Target, a Rieske domain-containing protein from Caenogastropoda: MSDTDESLSWFEVGTVEELKGQQCRRLYTPSKQYLALFCVKGSEFYATSAQCPHASGPLDQGDIEDMGNDTYLLTCPSHFYRFDLKTGVSTTGLKLKTYPTEVRDGKVFVKAPELVSIKSIKPLT
Starting binder, a 64-residue minibinder: SRRRLYLILKRIFRIGREERARYRRIYKRMKPGSKEAKAFRAFLFAHIDFLVGVNKVIEALEAQ

Here is the predicted structure of the unmutated complex.
Amino acid sequence: MSDTDESLSWFEVGTVEELKGQQCRRLYTPSKQYLALFCVKGSEFYATSAQCPHASGPLDQGDIEDMGNDTYLLTCPSHFYRFDLKTGVSTTGLKLKTYPTEVRDGKVFVKAPELVSIKSIKPLT
Amino acid sequence: SRRRLYLILKRIFRIGREERARYRRIYKRMKPGSKEAKAFRAFLFAHIDFLVGVNKVIEALEAQ
Repeated sequence: MSDTDESLSWFEVGTVEELKGQQCRRLYTPSKQYLALFCVKGSEFYATSAQCPHASGPLDQGDIEDMGNDTYLLTCPSHFYRFDLKTGVSTTGLKLKTYPTEVRDGKVFVKAPELVSIKSIKPLT
Repeated sequence: SRRRLYLILKRIFRIGREERARYRRIYKRMKPGSKEAKAFRAFLFAHIDFLVGVNKVIEALEAQ
């Protein structure tokens, strides 16, 4: 019998053409522990927890600044803590959870611990 | 007074949040990579650092 840690699975969240039109999006989950999906340069996608590790501010409503040298900073709108979009590292010692993303055949995939969707998920029963 | 300081800082933070949004919009209209855009980005980030600092004092006051 395997002793499994929480496992991640790949979920298709949409096409590049559909998703590139909005820099920051919420990824809905059945548990309501939402993720956030980000698009930079119209074609690069990154995913994080939607909850800022400081005080649960909504990172799906955050701002992204292109710092050059392939570095992007995500700023939380609540208290303006900043995180490296790729690594989740900040200067404050707080760490933001990130999730792998891939683009395959014009479709965007996120590796997540549960179903993720750009549309809200109504709980059954 | 400590209560008066708290209320002043809360107002500063509230106003500063609105100012940050305006400064960011100004920055996004500048020519990327220009001397003025680089200088304004430095200003925008200094303003953000100021707001983070203000909030840290607010949180310290709330913890007492």

Rieske domains typically hold an iron-sulfur cluster. The target's site combined acidic residues (D63, E65, D66) with a greasy, aromatic patch (M67, L73, F80, Y81), plus R82 and a loop carrying P77, S78 and H79. H54 lay at the edge.

Two binder helices covered it. On helix 1, R17 hydrogen-bonded to the backbone of target P77 and S78, while R20, R24 and K28 formed salt bridges with D63 and E65. On helix 2, F45 packed against E65 and M67, D49 paired with R82, and L51 and V52 lay against F80.

Every structure and every change in binding described here was computed, not measured: each verdict reflects how a structure prediction model scored that variant's interface. Each design was compared with the incumbent, the best design up to that point.

## Design 1: R24Y and Y27R

Both mutations fell on helix 1. In the incumbent, R24 packed on target D63 and formed salt bridges with D63 and E65, while Y27 made only slight contact with E65. The pair moved a positive charge from position 24 to position 27.

This design was predicted to bind more weakly, so the incumbent stayed. The new R27 did form a salt bridge with E65, but Y24 kept only its packing on D63, and the neighboring K28 lost its own salt bridge with E65. Tyrosine carries no positive charge to offer an acidic residue, which probably contributed.

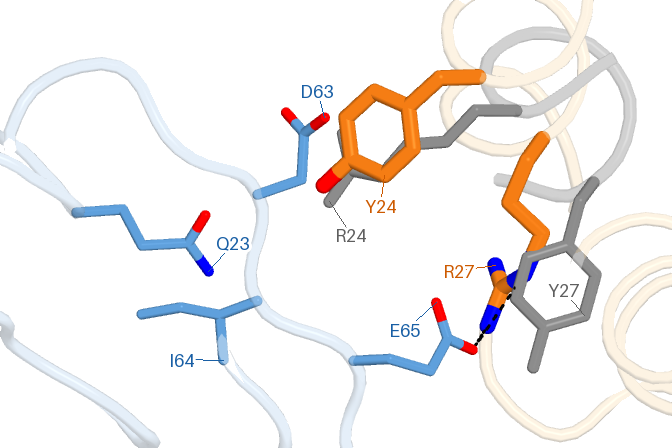
R24Y and Y27R, with the old side chains gray, the new ones orange, and target residues Q23, D63, I64 and E65 blue. Throughout, dashed lines are the polar contacts of just the one model drawn; the description keeps to bonds found in a majority of the models.

## Design 2: K28M and F45Y

K28, on helix 1, formed a salt bridge with target E65. F45, on helix 2, packed on E65 and M67. One mutation removed a charge; the other added a hydroxyl to an aromatic ring.

The prediction was again for weaker binding, and the incumbent was kept. M28 had no steady contact with the target. Y45 held its predecessor's contacts and added R82, and binder Y27 gained a hydrogen bond to E65. Since contacts were gained as well as lost, they do not settle the matter, though the missing charge at position 28 may have counted.

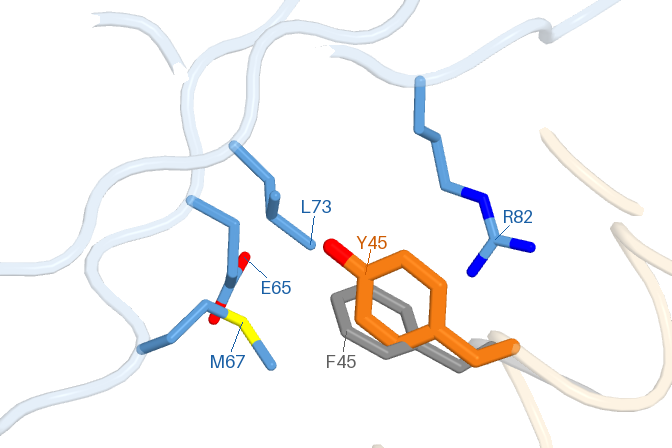
F45Y, shown with target residues E65, M67, L73 and R82.

## Design 3: R20N and D49Y

R20 sat mid-interface on helix 1, bridging to target D63 and packing on F80. D49, on helix 2, formed a salt bridge with R82. Both mutations swapped a charged side chain for a neutral one.

The design was predicted to bind much more weakly, and the incumbent remained in place. The model could not place this variant on the target with confidence, so there were no new contacts to read. Neither neutral residue could replace the lost salt bridges, a likely part of the problem.

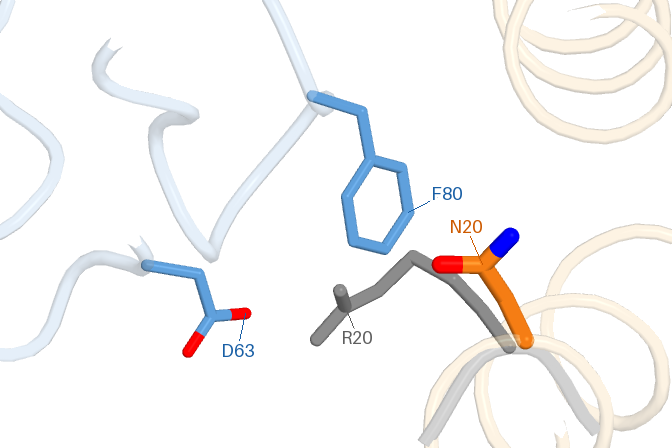
R20N, with the variant laid onto the earlier design's pose, beside target residues D63 and F80.

## Design 4: R17H and R41F

R17 reached the target's loop, hydrogen-bonding to the backbone of P77 and S78 and packing on F80. R41, near the start of helix 2, hydrogen-bonded to the backbone of D66.

Binding was predicted to be weaker, and neither mutation was carried forward. H17 kept the bond to P77 and the packing on F80 but lost the bond to S78. F41 packed on M67 but, having no polar group in its side chain, could not keep the bond to D66. Fewer hydrogen bonds may explain the drop, though the two positions cannot be separated.

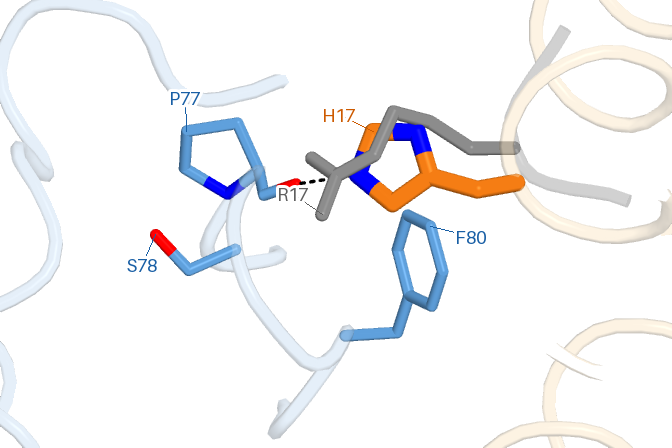
R17H, shown with target residues P77, S78 and F80.

## Design 5: Y27L and V52I

The incumbent's Y27 only grazed target E65. V52, on helix 2, packed on F80. Here one mutation replaced an aromatic residue with an aliphatic one, and the other slightly enlarged an aliphatic side chain.

This design was predicted to bind more tightly and became the new incumbent, carrying L27 and I52. L27 touched E65 as lightly as Y27 had, whereas I52 reached Y81 as well as F80. Elsewhere, R24 now packed on E65, F45 on R82, and I48 on F80. The extra bulk at position 52 probably suited the aromatic patch, though Y27L may have helped too.

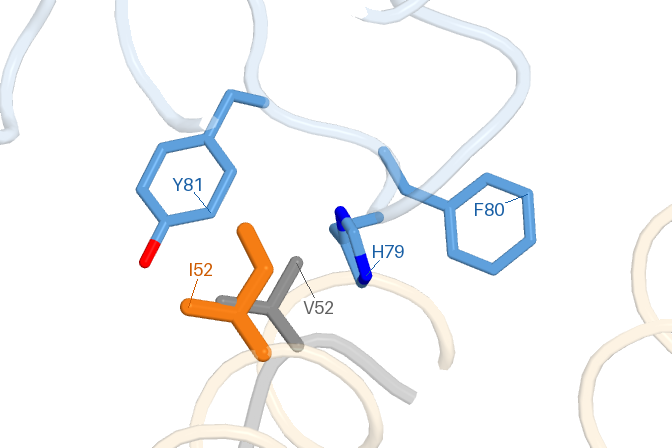
V52I, shown with target residues H79, F80 and Y81.

## Design 6: R20F and R24Y

Two neighboring arginines on helix 1 became aromatic. R20 bridged to target D63 and packed on F80. R24 formed salt bridges with D63 and E65, packed on both, and hydrogen-bonded to the backbone of I64.

Much weaker binding was predicted, and the incumbent stood. The model gave no trustworthy placement of the variant, so its contacts are unknown. Removing two positive charges facing D63 and E65 is a reasonable suspect.

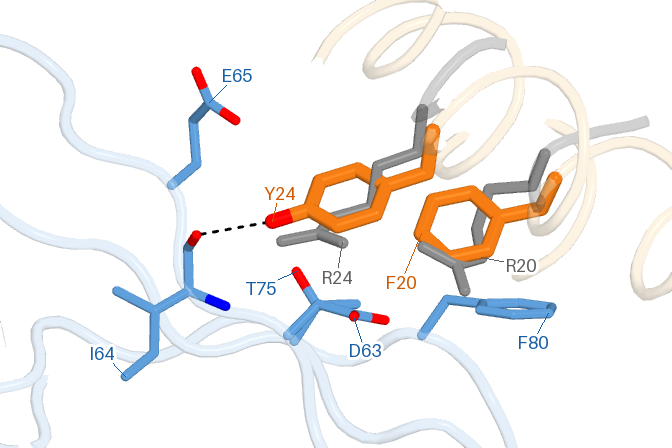
R20F and R24Y, shown with target residues D63, I64, E65, T75 and F80.

## Design 7: F45W and K56L

By now F45 packed on four target residues: E65, M67, L73 and R82. K56, further along helix 2, lightly touched Y81. The mutations enlarged the first side chain and took the charge from the second.

The model predicted much weaker binding, leaving the incumbent unchanged. It also lost confidence in where the binder sat. Tryptophan may simply have been too large for the space F45 filled, but K56L changed at the same time and could share the blame.

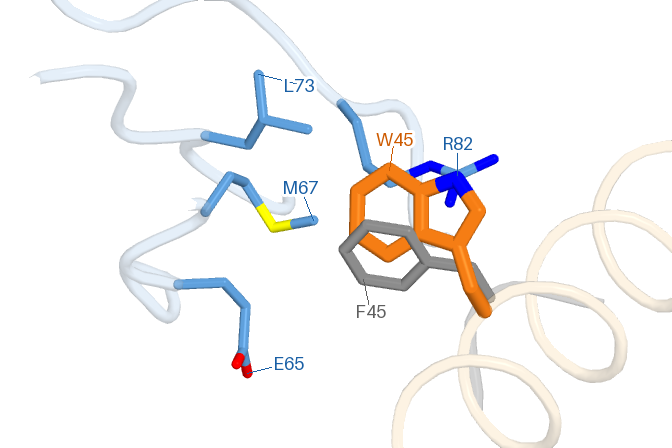
F45W, shown with target residues E65, M67, L73 and R82.

## Design 8: N55M and E59K

These positions lie toward the end of helix 2. N55 packed on target H79, and E59 hydrogen-bonded to H54. The first mutation replaced a polar residue with a greasy one; the second reversed a charge.

Predicted binding fell sharply, so N55 and E59 were retained. With no reliable placement, the new contacts cannot be described. K59 carries the opposite charge to E59, which may have disturbed the pairing with H54.

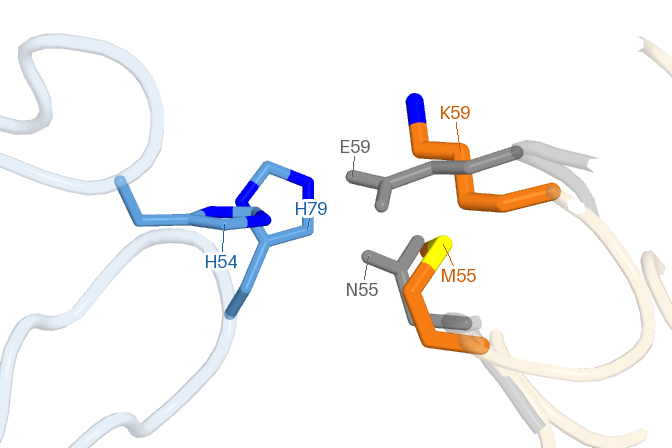
N55M and E59K, shown with target residues H54 and H79.

## Design 9: R20L and F45W

R20 supplied the salt bridge with target D63 and packing on F80. F45 still covered E65, M67, L73 and R82. This design put a neutral aliphatic residue at 20 and a larger aromatic one at 45.

It was predicted to bind much more weakly than the incumbent, which was kept. Once more the model reached no confident arrangement. Leucine could pack on F80 but not pair with D63, so the lost charge probably hurt; how much F45W added is unclear.

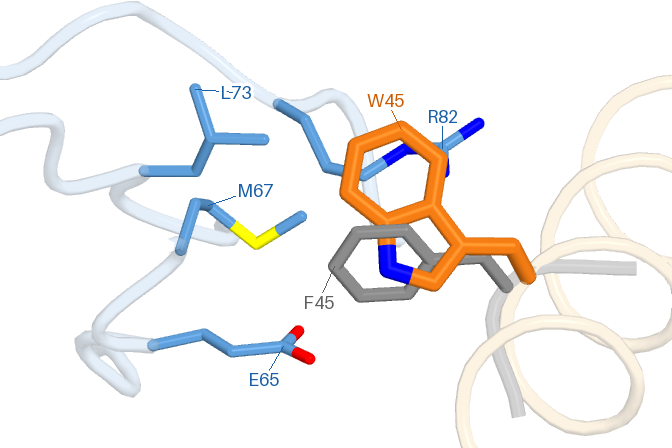
F45W, shown with target residues E65, M67, L73 and R82.

## Design 10: F13L and R41E

F13, near the start of helix 1, packed on target H79 and F80. R41 hydrogen-bonded to the backbone of D66 and packed on M67. The mutations removed an aromatic ring and turned a positive charge negative.

A large loss of binding was predicted, and both original residues stayed. The variant's position on the target was too uncertain to show contacts. E41 would have faced an acidic stretch containing E65 and D66, where like charges repel, a plausible source of trouble.

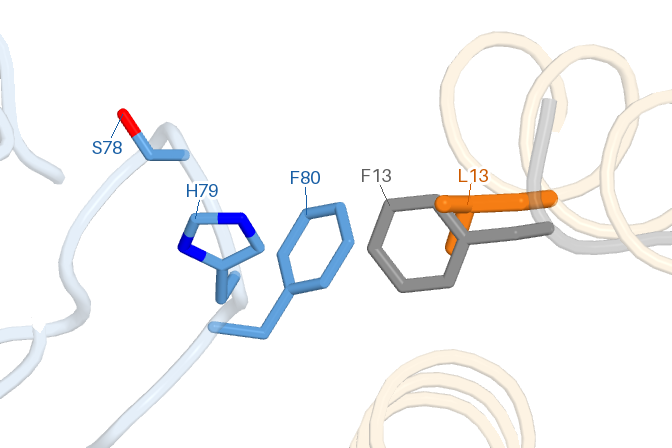
F13L, shown with target residues S78, H79 and F80.

## Design 11: F13Y and A21F

F13 again started out packed on target H79 and F80. A21, also on helix 1, had no steady contact with the target. One mutation added a hydroxyl to a ring; the other turned a small side chain into a large aromatic one.

The design was predicted to bind more tightly, and Y13 and F21 joined the incumbent. Y13 touched S78, H79 and F80 only lightly, but F21 packed on F80 and R17 on S78. In exchange, I48 lost its packing on R82 and N55 its packing on H79. The likeliest gain was the new aromatic contact from F21, although the mutations were not tested apart.

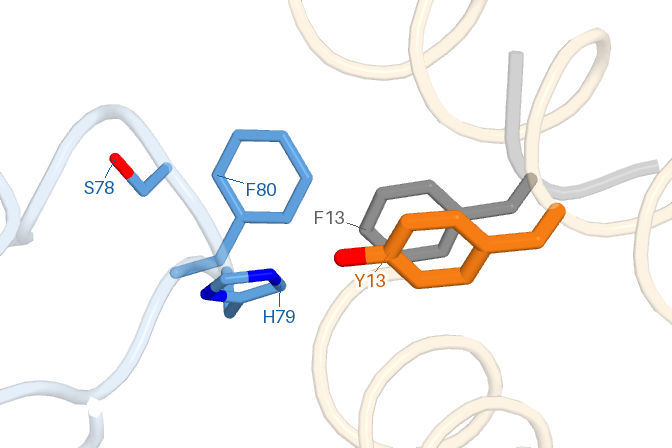
F13Y, shown with target residues S78, H79 and F80.

## Design 12: Y13H and K56L

Y13 rested lightly on target S78, H79 and F80, and K56 lightly on Y81. Histidine is a smaller ring than tyrosine, and leucine lacks lysine's charge.

Despite those modest starting contacts, binding was predicted to be much weaker, and the incumbent held. No confident placement emerged, and the slight contacts of the old residues do not account for so large a drop.

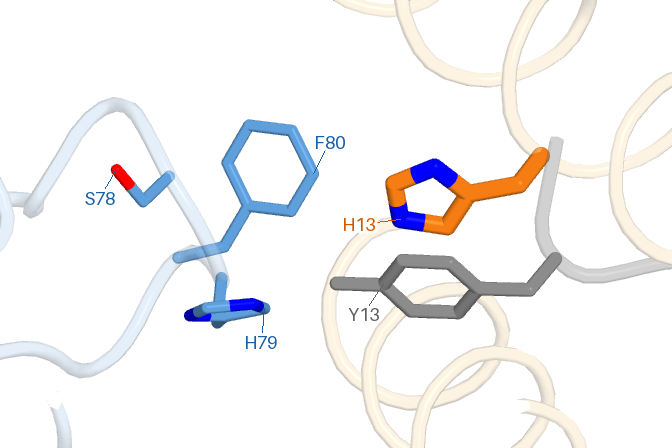
Y13H, shown with target residues S78, H79 and F80.

## Design 13: Y13W and I52L

Position 13 changed again, this time to a larger aromatic residue. I52, which packed on target Y81, became leucine, a side chain of equal size but different shape.

The design was predicted to bind much more weakly, so Y13 and I52 remained. The variant was placed clearly enough to read: W13 packed firmly on H79 and F80, and L52 still packed on Y81, while F45 lost its packing on R82. That one loss hardly explains the size of the fall, and the cause stays open.

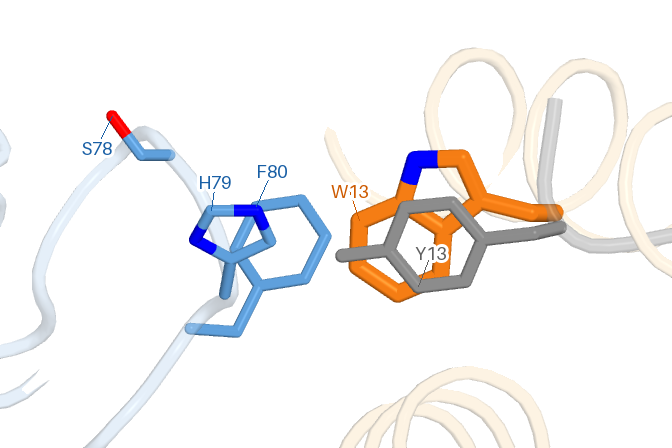
Y13W, shown with target residues S78, H79 and F80.

## Design 14: R41G and E59K

R41 hydrogen-bonded to the backbone of target D66 and packed on M67. E59 hydrogen-bonded to H54. Glycine removed the first side chain altogether, and lysine reversed the charge of the second.

Much weaker binding was predicted, and the incumbent was unchanged. The model did not settle on a reliable complex. Glycine has no side chain with which to replace either of R41's contacts, which probably mattered, but E59K may have mattered as well.

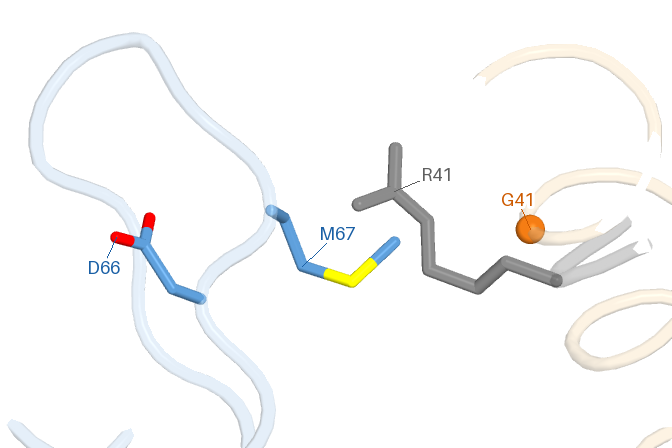
R41G, shown with target residues D66 and M67.

## Design 15: R41G and F45Y

The same glycine was now paired with a tyrosine at 45, where F45 packed on target E65, M67, L73 and R82.

The prediction was for much weaker binding, and neither mutation was kept. This time the contacts were readable. G41 had no steady contact, Y45 kept M67 and R82 but lost E65 and L73, and R24 lost its hydrogen bond to the backbone of I64. The drop fits this broad loss of contact, to which both mutations may have contributed.

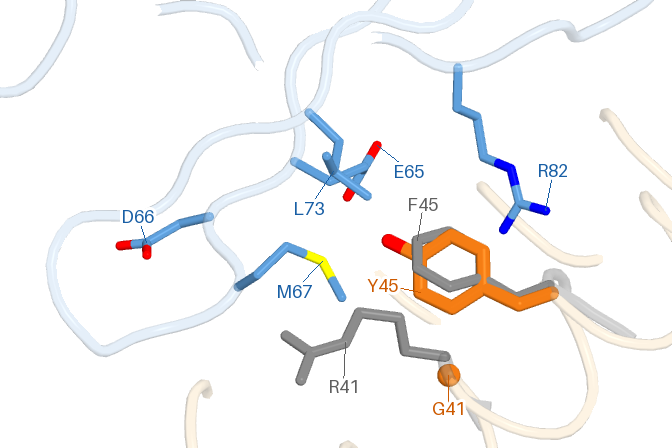
R41G and F45Y, shown with target residues E65, D66, M67, L73 and R82.

## Design 16: R24M and F45K

R24 held salt bridges with target D63 and E65, along with a hydrogen bond to the backbone of I64. F45 packed on E65, M67, L73 and R82. The design removed a charge from helix 1 and put one in place of an aromatic ring on helix 2.

Binding was predicted to be far weaker, and the incumbent was retained. No dependable contacts could be assigned. Lysine would bring a positive charge close to R82 and the greasy M67 and L73, a probable mismatch, while methionine could not form R24's salt bridges.

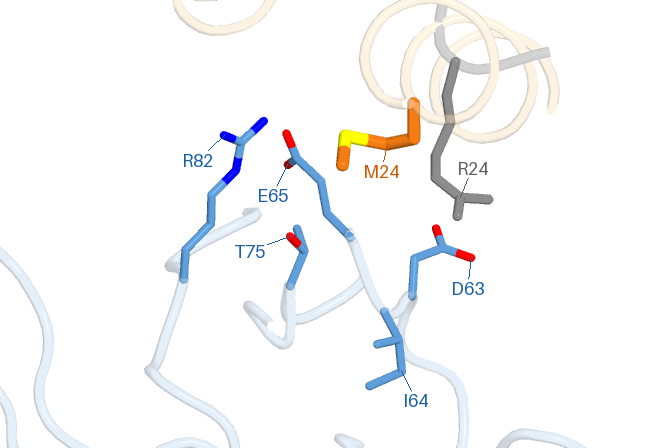
R24M, shown with target residues D63, I64, E65, T75 and R82.

## Design 17: I48E and K56M

I48, on helix 2, packed on target F80. K56 touched Y81 lightly. One mutation introduced a negative charge, and the other replaced a positive charge with a flexible, greasy side chain.

This design was predicted to bind more tightly and became the incumbent, with E48 and M56. E48 still packed on F80 and added a salt bridge with R82, while M56 touched Y81 no more than K56 had. R24 exchanged its bond to the backbone of I64 for one to T75, R41 packed on E65, and I52 regained F80; R17 lost its packing on S78. The opposite charges of E48 and R82 offer the clearest explanation, though K56M was never tested alone.

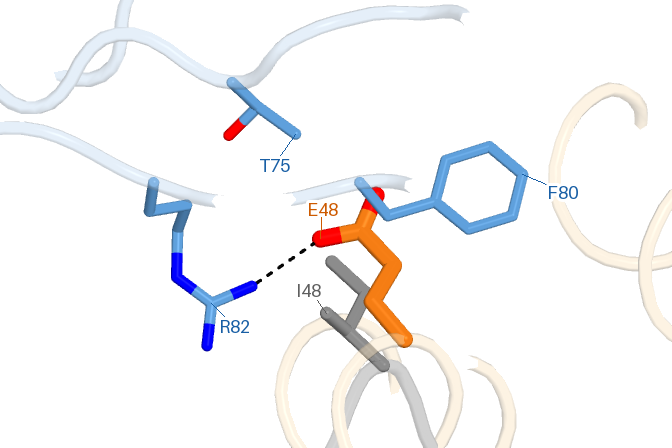
I48E, shown with target residues T75, F80 and R82.

## Design 18: D49M and L51F

D49 formed a salt bridge with target R82, next to the one made by E48. L51 packed on F80. The mutations replaced an acidic residue with a neutral one and an aliphatic residue with an aromatic one.

The design was predicted to bind much more weakly, and the incumbent was kept. Its placement was not confident. Losing D49's charge opposite R82 probably hurt, even with E48 nearby, but L51F cannot be ruled out.

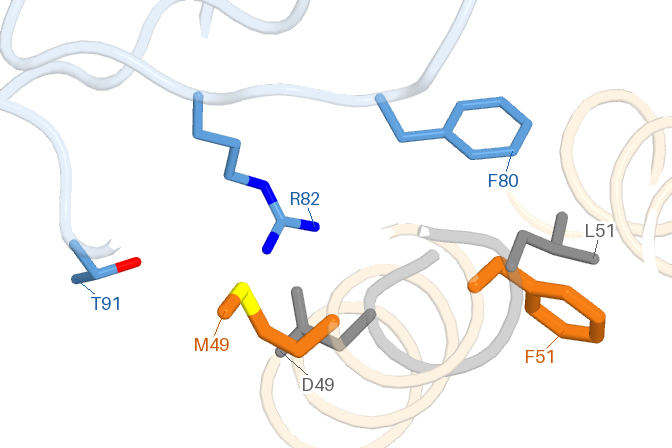
D49M and L51F, shown with target residues F80, R82 and T91.

## The final design

The best design was the incumbent set by I48E and K56M, which also carried Y27L, V52I, F13Y and A21F. It was predicted to bind far more tightly than the starting binder, with a confidently modelled interface.

Final binder: SRRRLYLILKRIYRIGREERFRYRRILKRMKPGSKEAKAFRAFLFAHEDFLIGVNMVIEALEAQ

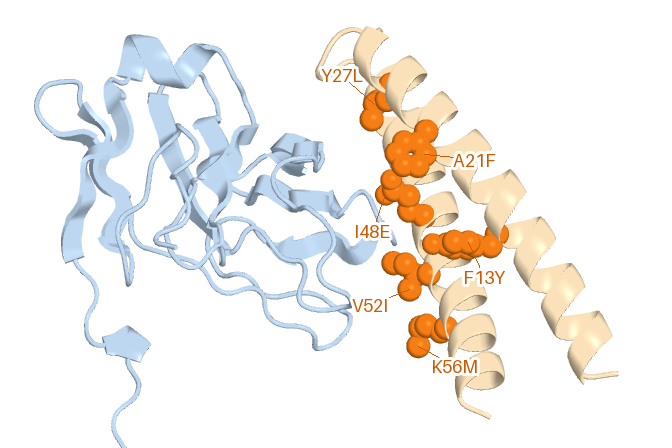
The whole final complex, with the target pale blue, the binder pale orange, and the side chains that differ from the start as orange spheres.

## What this target wants from a binder

The predictions favor positive charge on helix 1 facing target D63 and E65. R20 and R24 carried most of it, and every neutral replacement tried at either was predicted to weaken binding, though always alongside another mutation. K28 seemed to help, and R17 suited the loop backbone at P77 and S78.

On helix 2, they favor acidic side chains at 48 and 49 to pair with R82. Position 45 favored phenylalanine: tyrosine, tryptophan and lysine all appeared in weaker designs, never alone. R41 looked similarly valuable, since phenylalanine, glutamate and glycine there all came with losses.

Around F80 and Y81, the predictions favor greasy bulk: F21, L51 and I52. Position 13 was touchy, with tyrosine in a stronger design and leucine, histidine and tryptophan in weaker ones, for reasons the contacts do not reveal. E59 is best left acidic near H54.

What to avoid, on this evidence, is removing charge opposite D63, E65 or R82, or reshaping the side chain at 45. Because mutations came in pairs, each lesson about a single position remains provisional.